# Mutating a minibinder against V-type ATPase subunit E

The target is the archaeal/vacuolar-type H+-ATPase subunit E from Oscillospiraceae.

Target sequence: MNEKTKESKFLDAINKYAEQQKAQITQEIEDYKNTKIEQATEQGLQDAYDLIREDISRRKAVIVNDLAKKELALRNELFIERQTLADKVFDEAKQKLVAFTKTDDYNRFLGRSLAEIKVKCGTARCDIAIAPSDEDKRGLIADVFPDAQITADPHILIGGVKANCPELGILMDDTLDSRLEEQRVWFIETCSMKVV

Starting binder sequence: SDEDEEKIKIVERLEEEGDELEEEAEEAKKALKKKLKKFKKSDGDDEGDDFEIILTEIFLEPLDEFFKKLKEVKKEIIERLM

Here is the predicted structure of the unmutated complex.
């Protein structure tokens, strides 16, 4: 066997082994690279979906919060309008009561009011306050309380009378002003004007 | 859409409260009519409070108008939301 031929076959075997080892290492590097690319791609898609979900959730929360603020503003507007309309009802009632004070039925109302006061005061002296607009009613009051001091009270805006009996420590407010305010309380309770 | 769903919830709450308001309005009207009917049964007797009768008559028409306008305001508010 030629030594040159035997040496050449040995060198060829070493080179072939080295080339196979390089090819295997190259393949392992490619497999590792491809695996890392696949993992990074999958993680990137998951991160993108998570960011999109978070963004949608934040946008939904903003919408919900904005609509909640709008609902509160609308409810407050409704509450203010209820108060405005209620004030109109009592303004109309006040004007009708002022008109009532100019009728003969008002004199009957005063007579009944004064009679009730007299029952409570008995023989004790009563002082009577009237609205400034009721100066022509002094005679009617004096017929029931001849010894009463009758004064015009500017805080009585509509009509009716207040009576003060200092001997008994009694103050009786039978003004139309106070009766109208009592109806405001009733109106609120009946019409649920309480805070919602 | 999520915005539309939340608007529908708000409208449903407002309409439910409006239905409660209508029931309360009818209760208030019944209470007023009861006062008037009770007083007519006392015919020929002045034991009733004349002032209460006058206030009942004074409030009937304005009360109807109050609830009617309040329903209109509620409807306008709902329309602006939609």
């Amino acid at each position: 066997m030629n030594e040159k031929t035997k040496e050449s076959k040995f060198l060829d075997a070493i080179n072939k082994y080295a080339e196979q080892q390089k090819a295997q290492i190259t393949q392992e590097i490619e497999d590792y690279k491809n695996t890392k690319i696949e993992q990074a791609t999958e993680q990137g898609l998951q991160d993108a979906y998570d960011l999109i979900r978070e963004d949608i959730s934040r946008r939904k929360a903003v919408i919900v919060n904005d609509l909640a603020k709008k609902e509160l503003a609308l409810r407050n507007e409704l509450f203010i309008e209820r108060q405005t309309l209620a004030d109109k009802v009592f303004d109309e009632a006040k004007q009708k009561l002022v008109a009532f004070t100019k009728t003969d039925d008002y004199n009957r109302f005063l007579g009944r009011s004064l009679a009730e006061i007299k029952v409570k005061c008995g023989t004790a002296r009563c002082d009577i306050a009237i609205a400034p607009s009721d100066e022509d009613k002094r005679g009617l009051i004096a017929d029931v309380f001849p010894d009463a001091q009758i004064t015009a009270d500017p805080h009585i805006l509509i009509g009716g009378v207040k009576a003060n009996c200092p001997e008994l420590g009694i103050l009786m407010d039978d003004t139309l002003d106070s009766r109208l305010e009592e109806q405001r309380v009733w109106f609120i309770e009946t019409c649920s004007m309480k805070v919602v | 859409s999520d915005e539309d769903e939340e608007k529908i919830k708000i409208v449903e709450r407002l309409e439910e409260e409006g239905d409660e308001l209508e029931e309360e309005a009818e209760e208030a009207k019944k209470a007023l009519k009861k006062k008037l009917k009770k007083f007519k049964k006392s015919d020929g007797d002045d034991e009733g409070d004349d002032f209460e009768i006058i206030l009942t008559e004074i409030f009937l028409e304005p009360l109807d108008e109050f609830f009617k306008k309040l329903k209109e305001v509620k409807k306008e508010i709902i329309e602006r939301l939609m």

All structures and binding effects here are computed predictions that only experiments could confirm.

## Trial 1: A to D at position 28, F to Q at position 51

Q: Could you tell me whether these two mutations improve the binder's predicted affinity?

A: No, predicted affinity drops. Binder A28, in the first helix, only grazes target T190 and C191, while F51, in the second, rests against target L97, F109, L176 and R179. The variant has no reliable placement. A polar glutamine probably suits that mostly oily patch poorly, though the aspartate may also contribute.

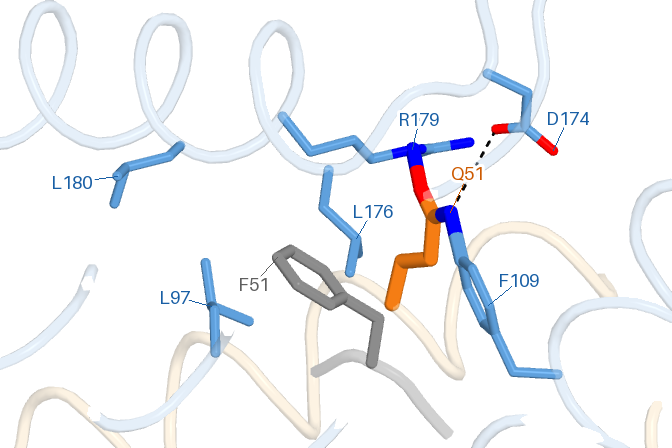
F to Q at position 51 near target L97, F109, L176 and R179, with the old side chain gray, the new one orange and target residues blue. The close-ups each come from a single predicted structure, whose polar contacts are dashed; the text follows the consensus of the predictions, so the two can differ.

## Trial 2: K to Y at position 7, L to E at position 14

Q: True or false: this pair would boost predicted affinity.

A: False; predicted affinity goes down. Along the binder's first helix, K7 lies against target L67, and L14 against target R75. Glutamate might seem a natural partner for arginine, but no dependable pose emerges. Losing leucine's nonpolar surface may matter, as may tyrosine's bulk.

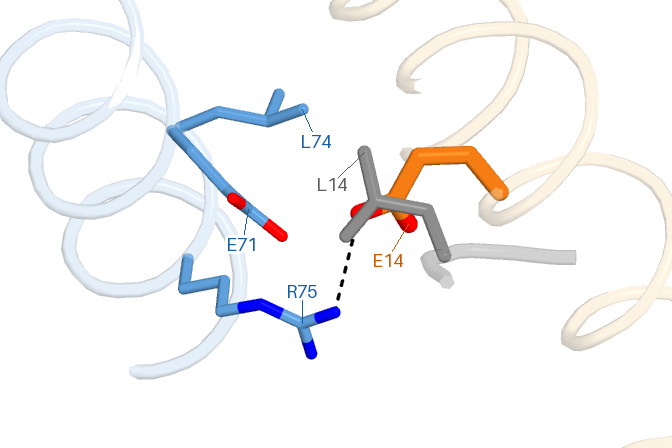
L to E at position 14, beside target E71, L74 and R75.

## Trial 3: E to R at position 47, K to Y at position 69

Q: Are these mutations expected to be affinity-enhancing or affinity-reducing?

A: They are expected to be reducing. In the binder's second helix, E47 brushes target R112, and K69 leans on target L85. The new contacts are uncertain. Arginine could be repelled by R112, but its effect cannot be separated from the tyrosine's.

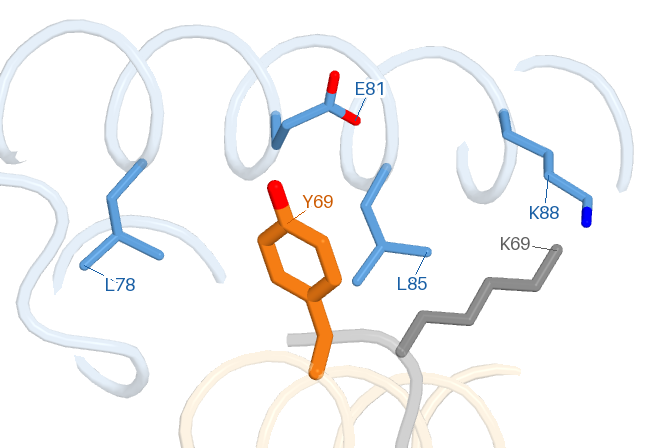
K to Y at position 69, near target E81, L85 and K88.

## Trial 4: F to S at position 59, L to N at position 63

Q: Is predicted binding diminished in this variant?

A: Yes, it is predicted to be diminished. Midway along the binder's second helix, F59 meets target V89, F90 and Q183, and L63 meets target F187. The variant cannot be placed with confidence, plausibly because two smaller, polar side chains cover this hydrophobic surface poorly.

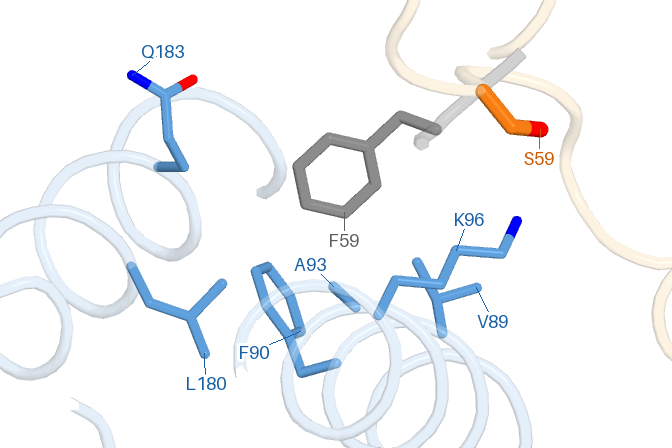
F to S at position 59, overlaid on the earlier pose near target V89, F90 and Q183.

## Trial 5: F to P at position 59, I to P at position 77

Q: Would you tell me whether these prolines improve predicted affinity?

A: No, predicted affinity falls. Binder F59 gives up its ring, and binder I77 the side chain that touches target L74, E77 and L78. No trustworthy pose results. Proline cannot donate a backbone hydrogen bond, so the pair may also distort the second helix.

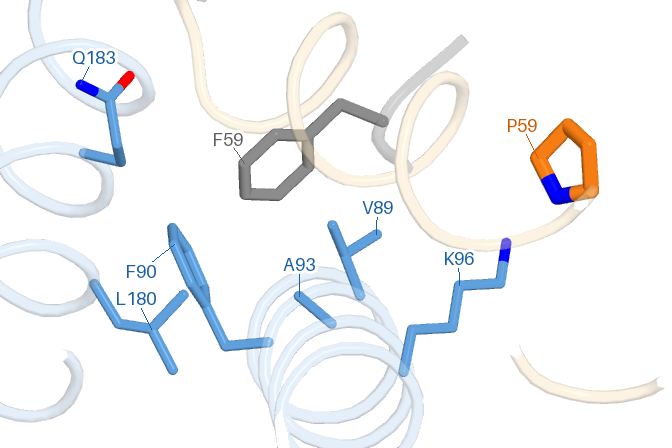
F to P at position 59, overlaid on the earlier pose near target V89, F90 and Q183.

## Trial 6: E to Y at position 47

Q: True or false: this mutation would raise predicted affinity.

A: False; predicted affinity stays about level. Binder E47 hardly reaches target R112, whereas tyrosine lies against both target R108 and R112. Aromatic rings pair well with arginine, yet the added contact brings no clear gain, and the mutation is left behind.

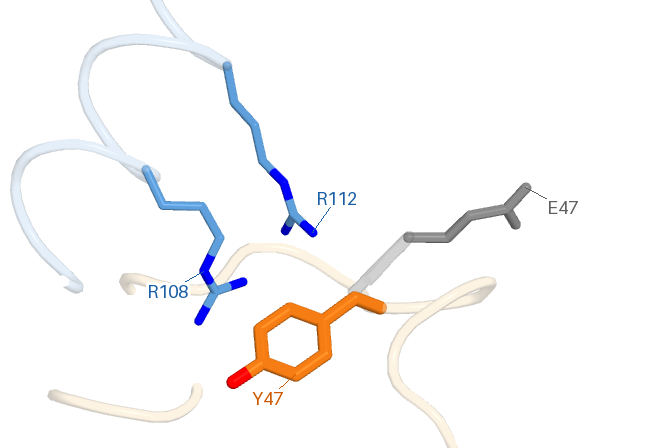
E to Y at position 47, beside target R108 and R112.

## Trial 7: G to N at position 48, R to A at position 80

Q: Should we expect this pair to enhance affinity or reduce it?

A: It is expected to do neither. Binder G48 makes a backbone hydrogen bond to target R112, while asparagine only skims target R112, E116 and R179. Alanine removes binder R80's salt bridge with target E77. Elsewhere, binder E47 settles against R112, and binder L14 and I77 each lose a contact. The two polar links seem dispensable or compensated, and the working design is unchanged.

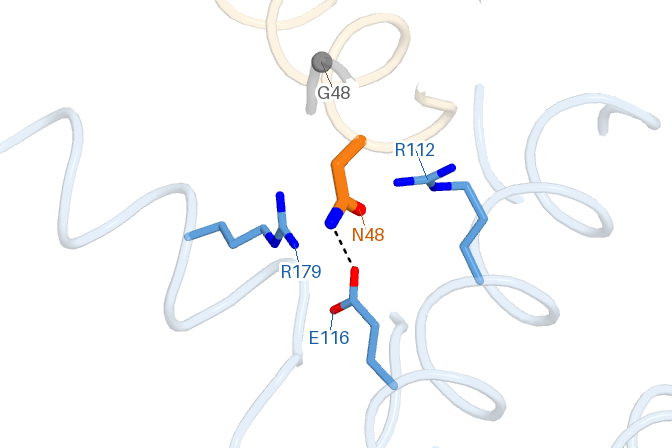
G to N at position 48 near target R112, E116 and R179, with the old binder overlaid on the new pose.

## Trial 8: R to H at position 13, G to W at position 48

Q: Do these mutations diminish predicted binding?

A: Yes, modelled binding weakens, and the pose is uncertain. Binder R13, in the first helix, forms a salt bridge with target E71 despite the like-charged target R75 nearby. Histidine, shorter and mostly neutral, would struggle to keep that bridge. Tryptophan could also crowd the spot where binder G48 meets target R112.

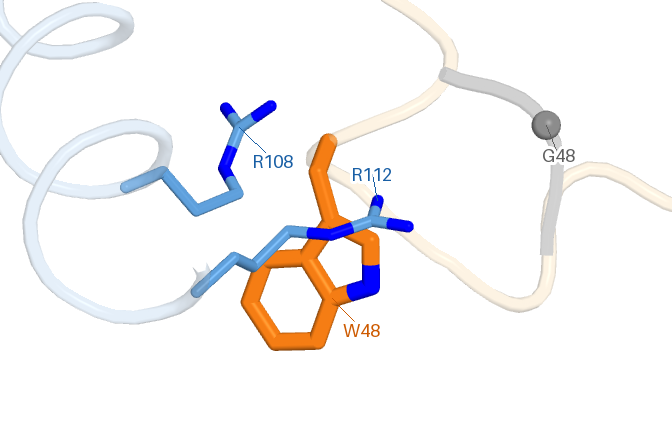
G to W at position 48, overlaid on the earlier pose near target R108 and R112.

## Trial 9: L to F at position 14

Q: Could you say whether this mutation improves predicted affinity?

A: Yes, predicted affinity improves. Binder L14 touches only target R75, while phenylalanine reaches target L74 and L78 as well. The larger ring appears to join the first helix to a hydrophobic patch that leucine leaves unused. F14 enters the working design.

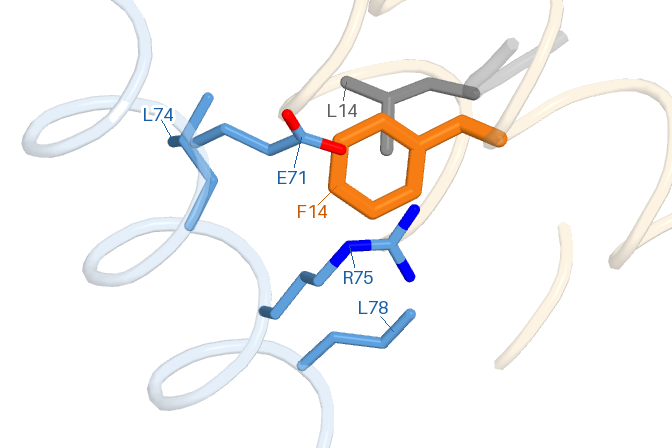
L to F at position 14, among target L74, R75 and L78.

## Trial 10: D to S at position 43, F to S at position 59

Q: True or false: these serines would boost predicted affinity.

A: False; predicted affinity goes down sharply, with no reliable pose. Binder D43 sits in a loop without lasting target contact, whereas F59 now nestles against target F90, L180 and Q183. The lost ring is the likelier cause, since all three variants lacking it fare worse, though each carries a second mutation.

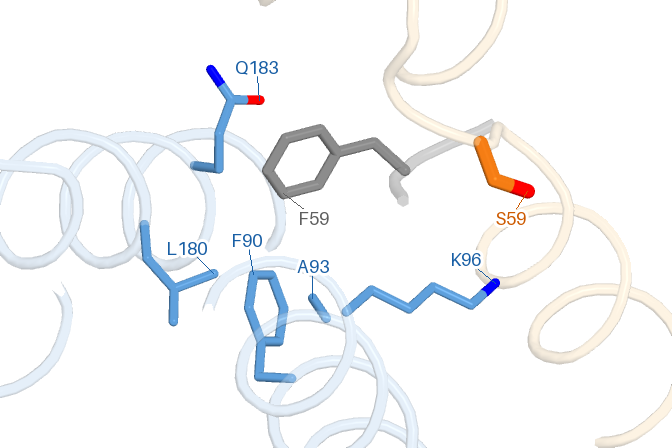
F to S at position 59, overlaid on the earlier pose near target F90, L180 and Q183.

## Trial 11: R to Y at position 13

Q: Is this mutation expected to be affinity-enhancing or affinity-reducing?

A: It is expected to be strongly reducing. Tyrosine removes the like-charge pairing with target R75, but also the charge that bridges to target E71, and the binder's placement becomes doubtful. This single change suggests that the salt bridge outweighs the repulsion.

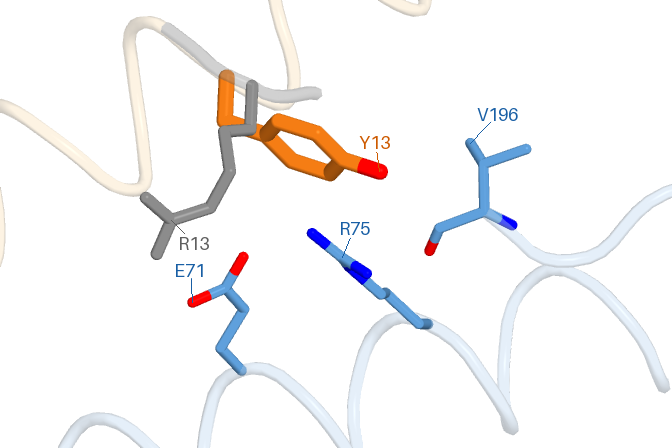
R to Y at position 13, near target E71 and R75.

## Trial 12: R to E at position 13, F to Q at position 51

Q: Is predicted binding diminished with this pair?

A: Yes, it is predicted to be greatly diminished. Glutamate could attract target R75, but would repel target E71, the partner of binder R13. Glutamine replaces binder F51's ring, which in the working design meets target F100 and F109. No dependable pose forms, and either change could be responsible.

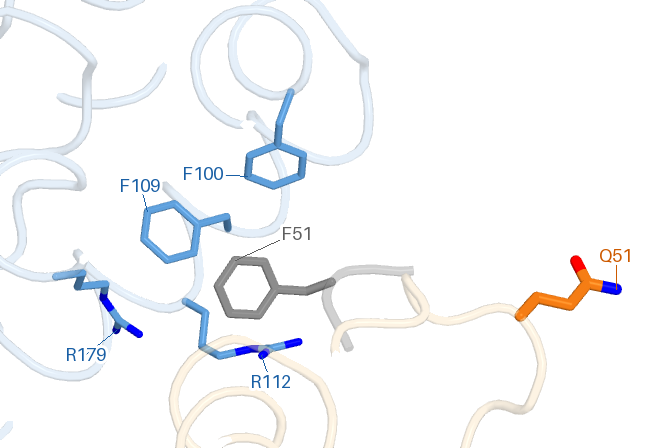
F to Q at position 51, overlaid on the earlier pose near target F100 and F109.

## Trial 13: D to N at position 46

Q: Can you tell me whether this mutation improves predicted affinity?

A: No, predicted affinity is about steady. Binder D46, in the loop, just grazes target R108, and asparagine makes no consistent contact. Binder A28 also slips off target W186. The loop's charge here seems to matter little, and the working design keeps D46.

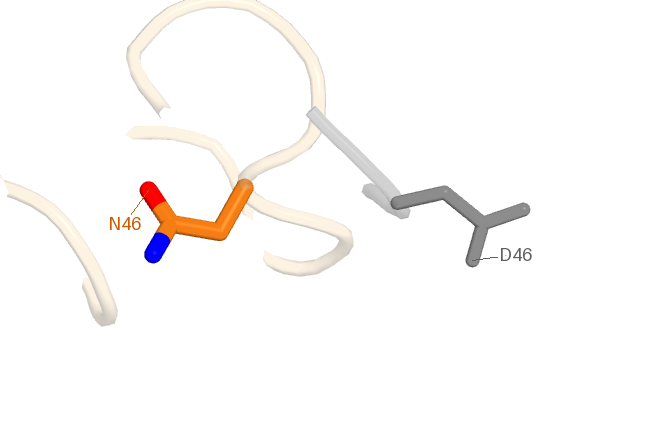
D to N at position 46, with the old binder overlaid on the new pose and no target residue close enough to draw.

## Trial 14: I to E at position 10

Q: True or false: this mutation would strengthen predicted binding.

A: False; predicted affinity plunges. Binder I10, in the first helix, fits against target L67 and E71. The variant has no convincing pose, probably because glutamate both removes nonpolar contact with the leucine and brings a negative charge beside E71.

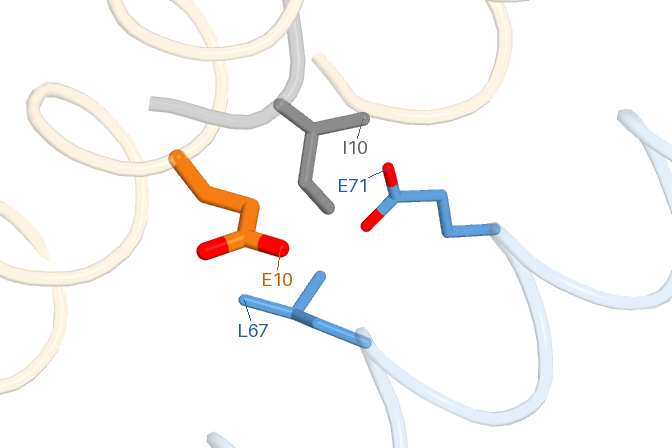
I to E at position 10, beside target L67 and E71.

## Trial 15: E to R at position 17, L to M at position 21

Q: Is this pair expected to enhance or reduce affinity?

A: It is expected to reduce it. Binder E17 forms a salt bridge with target R75. Arginine instead hydrogen-bonds to the backbone of target K194 and lies against K194 and V195. Methionine loses binder L21's contact with target C191. Binder V73 gains target L78 as binder F14 loses it. The new contacts apparently fail to repay those surrendered.

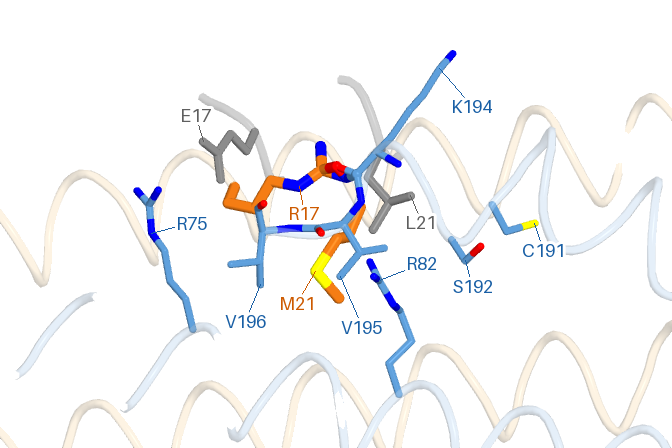
E to R at position 17 and L to M at position 21, near target R75, C191, K194 and V195.

## Trial 16: I to F at position 54

Q: Is predicted binding diminished in the F54 variant?

A: No; it is predicted to be greatly enhanced. Both side chains at this second-helix position rest on target F100. Elsewhere, binder L70 gains target L85, and binder A28 loses target W186. Ring-against-ring packing may give a better fit, but the contacts alone do not explain so large a gain. F54 joins F14 in the working design.

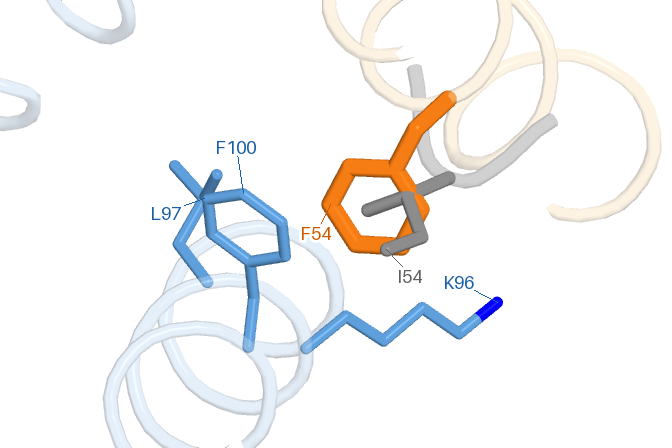
I to F at position 54, near target K96, L97 and F100.

## Trial 17: E to R at position 24, L to V at position 63

Q: Would you tell me whether these mutations improve predicted affinity?

A: Yes, predicted affinity improves. Binder E24 only skims target T190, C191 and K194, whereas arginine, a long hydrogen-bond donor, reaches the backbone of target S192 in a loop. Valine preserves binder L63's contact with target F187. Binder E17 gains target M193 and binder L55 gains target Q183, while binder I58 loses target L97. Neither mutation can be credited alone, and both are kept.

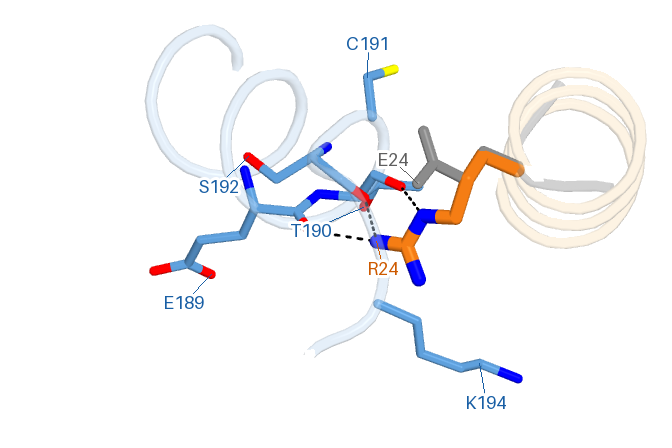
E to R at position 24, near target T190, C191, S192 and K194.

## The final design

The best design overall carries F14, R24, F54 and V63. It is predicted to bind far better than the starting binder, with a confidently modelled interface.

Final sequence: SDEDEEKIKIVERFEEEGDELEERAEEAKKALKKKLKKFKKSDGDDEGDDFEIFLTEIFLEPVDEFFKKLKEVKKEIIERLM

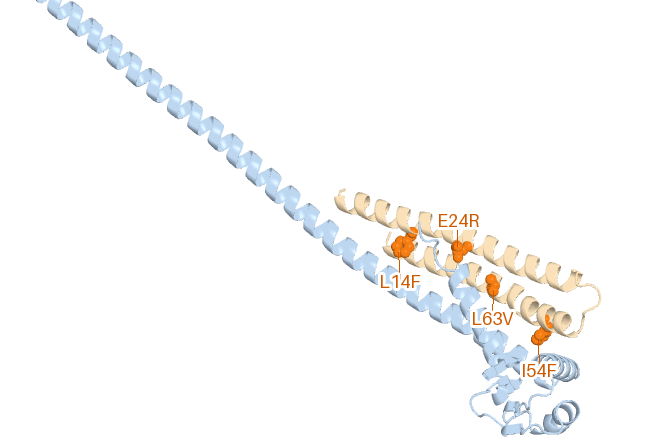
The final complex, with the target pale blue, the binder pale orange and the side chains that differ from the start as orange spheres.

## What this target wants from a binder

The predictions favor a long hydrophobic face on the binder's second helix. Aromatic rings suit positions 51 and 54, by target F100, and position 59, by target V89 and F90, although only 54 is tested alone. Position 63 accepts leucine or valine against target F187. Binder I58, F66 and L70 extend this face but are untested.

On the first helix, they favor a nonpolar residue at 10 against target L67, arginine at 13 for target E71, and phenylalanine at 14 by target R75 and L78. Paired mutations give weaker support to glutamate at 17 for target R75 and arginine at 24 for the target's S192 backbone.

The tolerated changes at binder positions 46, 47, 48 and 80 offer no clear predicted gain. The predictions argue against polar or charged replacements on the hydrophobic face, prolines within the second helix, and giving up the salt bridge to target E71.